Q: How can a small helical binder cover a largely nonpolar site while accommodating the polar and charged groups around it? The target is a conserved Mycolicibacterium protein with a Zn-ribbon-like motif, and the binder has 75 residues.

Target sequence: MRKDLEQVCEFLELWTAVVDAGTETKRVLVLNELLTRFATSPSITNHDGSGWHLHYRDADAGFAATLAGATSAAAAHFLTERGMQRIRRCALDECTMAFVDFSRPGTQKYCTHRCANRDAVRRHRAGSAGTGARL

Starting binder: MSERYRERRRLVDETFPGMTLDEVEEEMERLEREFRELAEEDGNSDAAQNGLAIVRYAVETFRKIIEEIRREERR

Computed backbone of the complex, before any changes:
Amino acid sequence: MRKDLEQVCEFLELWTAVVDAGTETKRVLVLNELLTRFATSPSITNHDGSGWHLHYRDADAGFAATLAGATSAAAAHFLTERGMQRIRRCALDECTMAFVDFSRPGTQKYCTHRCANRDAVRRHRAGSAGTGARL
Amino acid sequence: MSERYRERRRLVDETFPGMTLDEVEEEMERLEREFRELAEEDGNSDAAQNGLAIVRYAVETFRKIIEEIRREERR
């Protein structure tokens, strides 16, 4: 069995807990667990003349740690900048996918345009059926 | 250069030290491809599909950032 698969499964379990956290405080705690588990220790560097700064990735990590670390760092950076509420489950009832809302308004409801379109079509047909019945 | 450009350049450089933008794009494509292959080996479970979605979000995020960096640097 691949060691990478087991580590990826551990990442997926923690990520699911981030998505399903009931409060922003709980979400931050789980996100910090992800960062602690998969991110490399920070180091001080002056790469490309940008000045001395902390740097997250300097270890010779395997595939799973690299994937989980980069994904977690990107998500954490975005969520701290834009809001912890930007992780949501898709609003289409038959879809249980989670997504990160990168939209400028921060009001994205569906994980993809395809799910939005499917919901719109379903609501149109339900509205057509409901037109024959009293509201 | 705008502050947004400098911030995005720093994010890329810190996440992928010593890599060119082309190398970062290739690394992101490799990470997505290898994760997809692992998901297929695992039978494309719901957990694997949710994981693939988040990885693809991260890849797409970096692709957008790199494209913006390239636009700024080509002037």

A: Burying nonpolar surface helps where shapes fit, while burying a polar group without a partner costs energy. Every binding verdict here is computed from structures that are themselves predicted, not measured.

Q: Determine whether binding rises after R30L in the binder.

A: R30, on helix 2, only grazes target F63. Predicted binding falls, so the start remains the working design, against which mutants are compared. The mutant has no reliable placement on the target, and that marginal contact doesn't explain the loss.

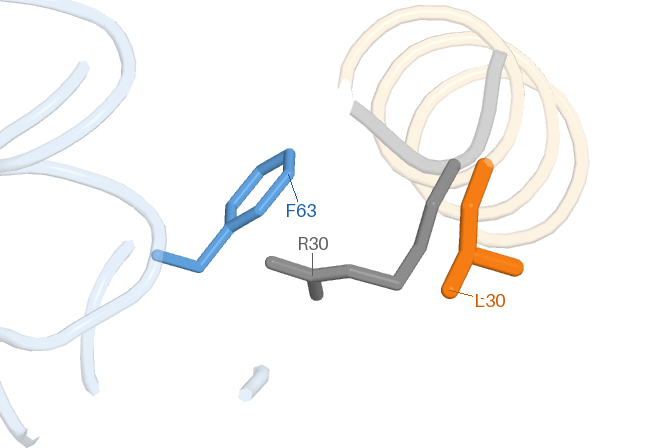
R30L is shown near target F63, with the old side chain gray, the new one orange and target residues blue. Only one of the repeated predictions is pictured each time, with dashes for its possible hydrogen bonds; a bond that most other predictions lack is treated as absent in the text.

Q: Is binding diminished in the Y57L mutant?

A: Y57, on helix 3, rests against target V100 and F102. Predicted binding is greatly enhanced, and Y57L enters the working design. Leucine keeps both contacts and adds target A75 and F78, probably fitting this nonpolar patch better than the longer, hydroxyl-tipped ring.

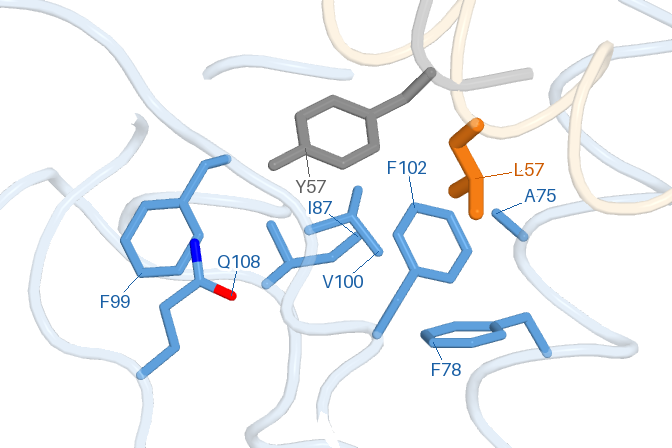
Y57L is shown among target A75, F78, V100 and F102.

Q: What's the verdict on F62L?

A: F62, on helix 3, covers target A70 and A74. The verdict is unfavourable, with far weaker predicted binding, so F62 stays. No dependable bound arrangement emerges. Alanines offer little protruding surface, and a broad ring may cover them better than leucine can.

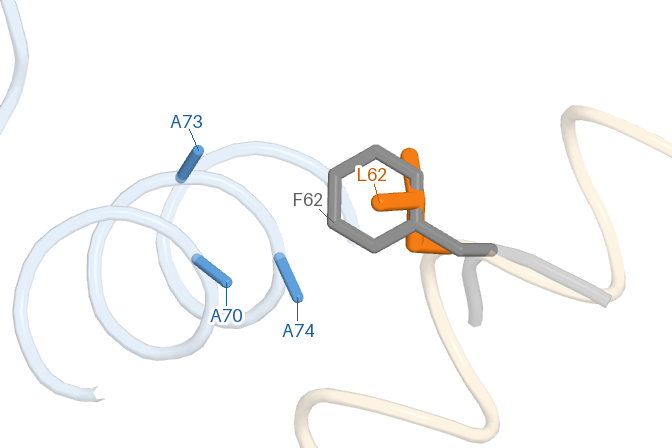
F62L is laid onto the earlier design's pose beside target A70, A73 and A74.

Q: Would dropping D46E from the panel mean missing a better binder?

A: D46, on helix 3, hydrogen-bonds to target T96. The mutant is predicted to bind about the same, so it can go. The longer glutamate forms a salt bridge with target R89 instead, and binder N50 gains contact with target A98, apparently an even trade.

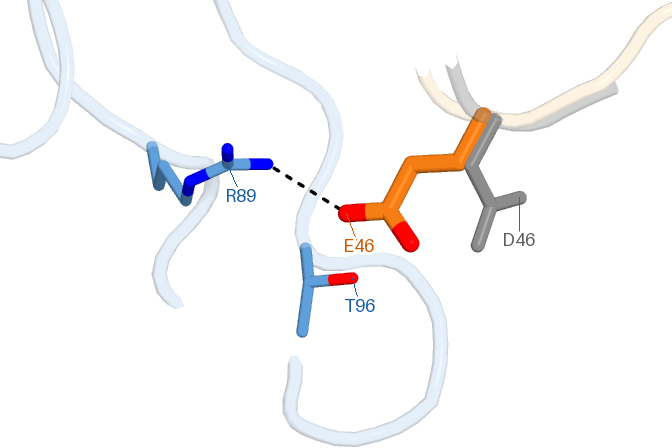
D46E is shown with target R89 and T96.

Q: Does binding rise after T61K?

A: T61, on helix 3, sits against target A74. Predicted binding stays flat, and threonine remains. Lysine only brushes target H77, F78 and E81, suggesting that its charge finds no firm partner.

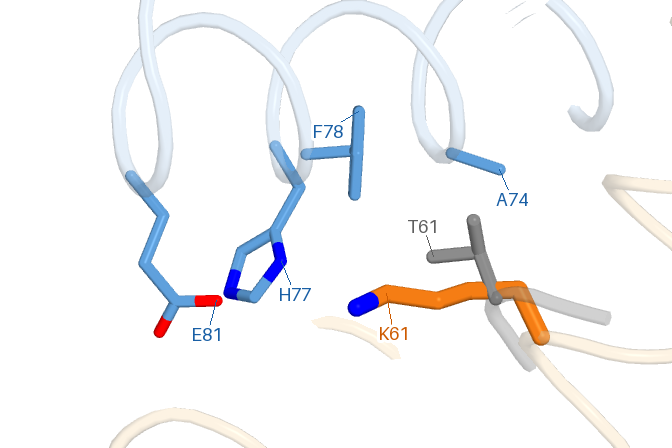
T61K is shown with target A74, H77, F78 and E81.

Q: Does Q49L diminish binding?

A: Q49, on helix 3, touches target M97. Predicted binding is undiminished but no better, so Q49 stays. Leucine touches the same methionine, while binder F35 loses target L12. The added nonpolar character seems to buy nothing.

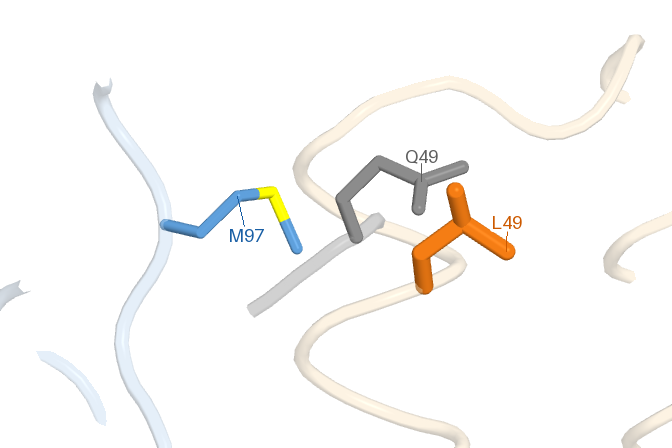
Q49L is shown beside target M97.

Q: What's the verdict on L31D?

A: L31, on helix 2, nestles against target F63, T66 and L67. The prediction is unfavourable, with weaker binding, so leucine stays. Aspartate keeps only F63, and probably pays for bringing a charge onto a mostly nonpolar surface.

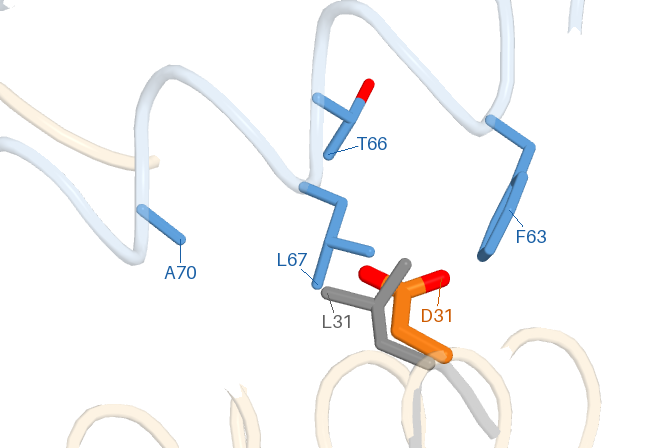
L31D is shown with target F63, T66, L67 and A70.

Q: If I leave out K64L, do I miss a better binder?

A: K64, on helix 3, lies near target R82, another positive charge. Modelled binding is about the same, so leave it out. Leucine makes no lasting target contact, and the repulsion it removes is presumably minor.

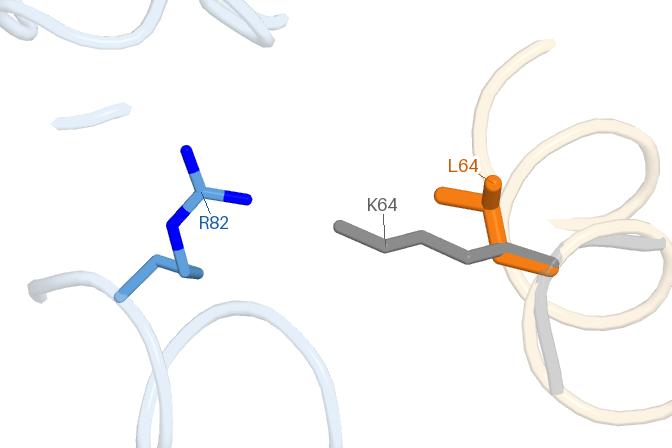
K64L is shown near target R82.

Q: Determine whether binding rises after F16V.

A: F16, in the loop after helix 1, leans on target A70. Predicted binding falls sharply, so F16 stays. The mutant cannot be placed with confidence. Valine may be too short to fill the ring's space or support the loop.

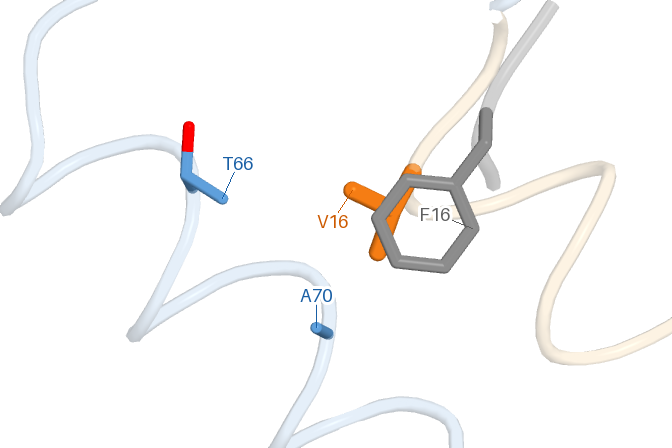
F16V is shown with target T66 and A70.

Q: Is binding diminished with N50Q?

A: N50, on helix 3, hydrogen-bonds to the backbone of target T96 and A98. Predicted binding is greatly diminished, and the change is set aside. Glutamine keeps the T96 bond and touches target M97, but loses the A98 bond. Binder D46 and Q49 also lose their partners, although L38 and I54 gain contacts. The extra length may disturb the local fit.

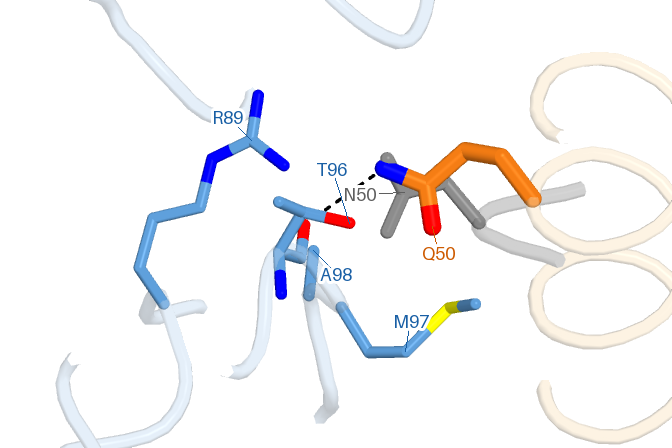
N50Q is shown with target R89, T96, M97 and A98.

Q: How does E34P fare?

A: E34, on helix 2, lies against target F63. The result is neutral, with predicted binding essentially unchanged, so E34 stays. Proline still touches F63, while contacts elsewhere come and go. Proline usually strains a helix, and the contacts don't explain this tolerance.

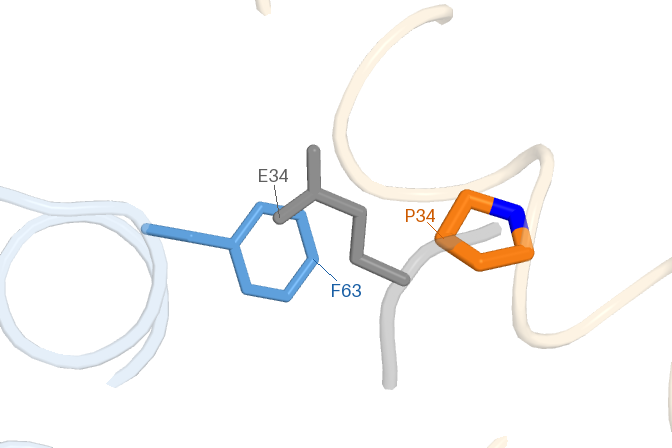
E34P is shown beside target F63.

Q: Would dropping N50V mean missing a better binder?

A: Binder N50 still has its two hydrogen bonds to the backbone of target T96 and A98. The mutant is predicted to bind better, so keep it: N50V joins Y57L in the working design. Valine gives up both bonds and meets target W15. Among other shifts, binder D46 pairs with target R89 and binder A47 reaches target L12. Given the glutamine result, a compact nonpolar side chain seems to suit this spot.

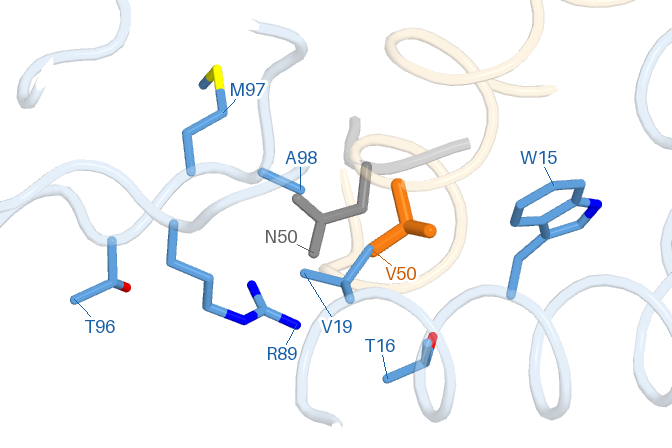
N50V is shown with target W15, T16, R89, T96 and A98.

Q: Does binding rise after T15L?

A: T15, on helix 1, contacts target A70 and A73. Predicted binding falls, so threonine stays. Leucine keeps only A73. Binder L11 and F16 lose target H77 and A70 respectively, although binder T61 gains H77. The larger side chain may push its neighbours away from the surface.

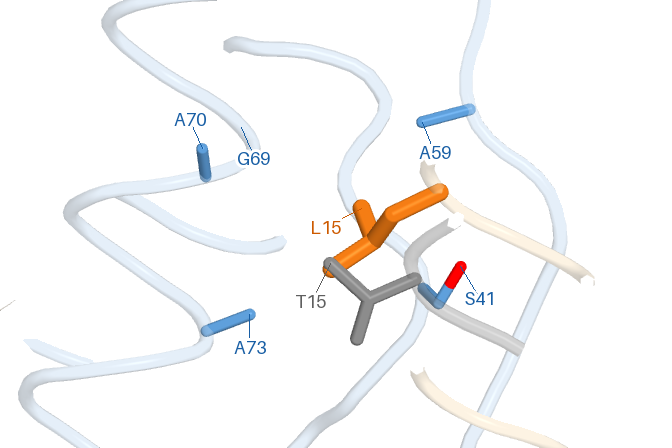
T15L is shown with target G69, A70 and A73.

Q: Is binding diminished in the I65D mutant?

A: I65, on helix 3, presses against target H77. Predicted binding is severely diminished, so I65 stays. Aspartate finds no stable partner, binder R8 loses H77, and binder T15 loses target A73. A charge here probably unsettles packing that also positions helix 1.

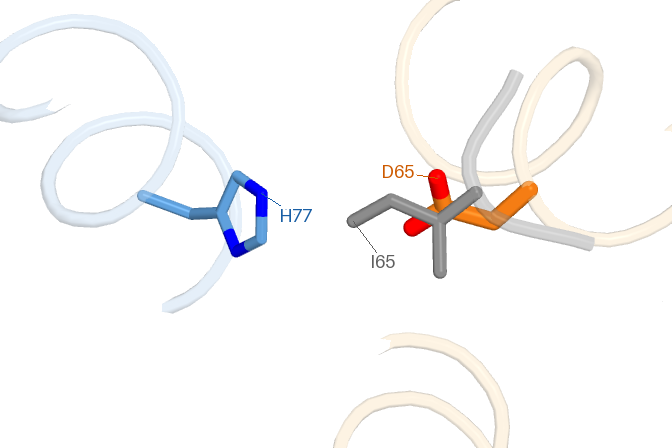
I65D is shown beside target H77.

Q: What's the verdict on I54A?

A: I54, on helix 3, contacts target W15 and T71. The prediction is neutral, with binding about the same, so the change isn't adopted. Alanine keeps both contacts and adds target F11. Binder E27, M28 and V50 gain contacts while T15, L31 and A47 lose some, perhaps cancelling out.

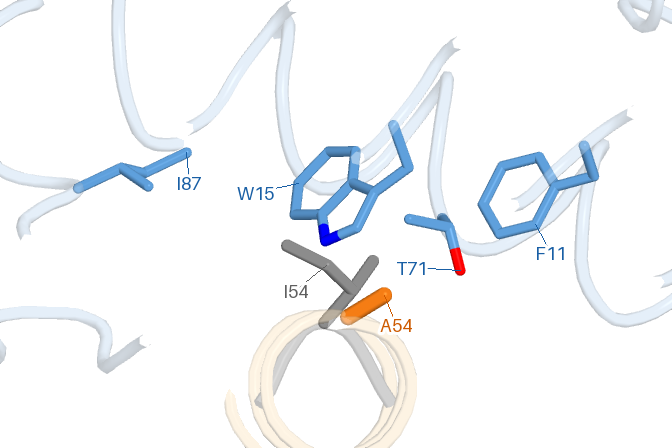
I54A is shown with target F11, W15, T71 and I87.

Q: If I leave out I54G, do I miss a better binder?

A: It replaces that same isoleucine against target W15 and T71. It is predicted to bind better, so I54G joins the working design. Glycine hardly reaches either residue, but binder E27 now touches and hydrogen-bonds to target T66, and binder M28 meets target A70. Removing the side chain may let the helices settle differently. Alanine produces similar gains and losses without the E27 hydrogen bond, so the contacts only partly explain the difference.

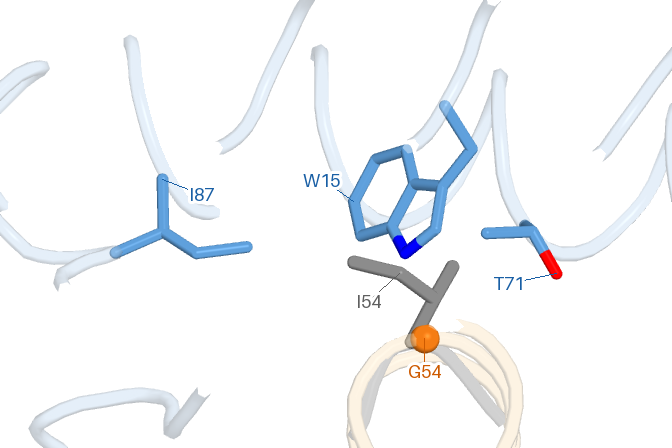
I54G is shown with target W15, T71 and I87.

Q: Which design ranks highest overall?

A: Y57L/N50V/I54G, which has a confidently modelled interface and far better predicted binding than the start.

Its sequence: MSERYRERRRLVDETFPGMTLDEVEEEMERLEREFRELAEEDGNSDAAQVGLAGVRLAVETFRKIIEEIRREERR

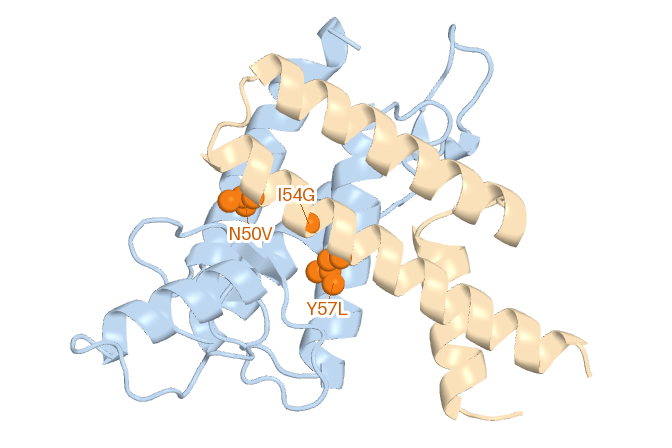
The whole final complex is shown with the target pale blue, the binder pale orange and the side chains that differ from the start as orange spheres.

Q: What does this target want from a binder?

A: The predictions favour nonpolar side chains sized to each spot. On helix 3, that means leucine at 57 against target W15, A75, F78, V100 and F102, valine at 50 against target W15, T16 and A98, and glycine at 54. They favour keeping binder F16 and F62 over target A70, binder L31 against target F63 and L67, binder I65 against target H77, and the small binder T15 beside target A73.

Polar links accompany this packing, from binder R8, E27 and D46 to target E81, T66 and R89 respectively, though their separate worth is uncertain. The changes at binder positions 34, 46, 49, 61 and 64 make little predicted difference.

The predictions argue against aspartate at 31 or 65, smaller aliphatic replacements for the rings at 16 and 62, added bulk at 15 or 50, and, for unclear reasons, leucine at 30.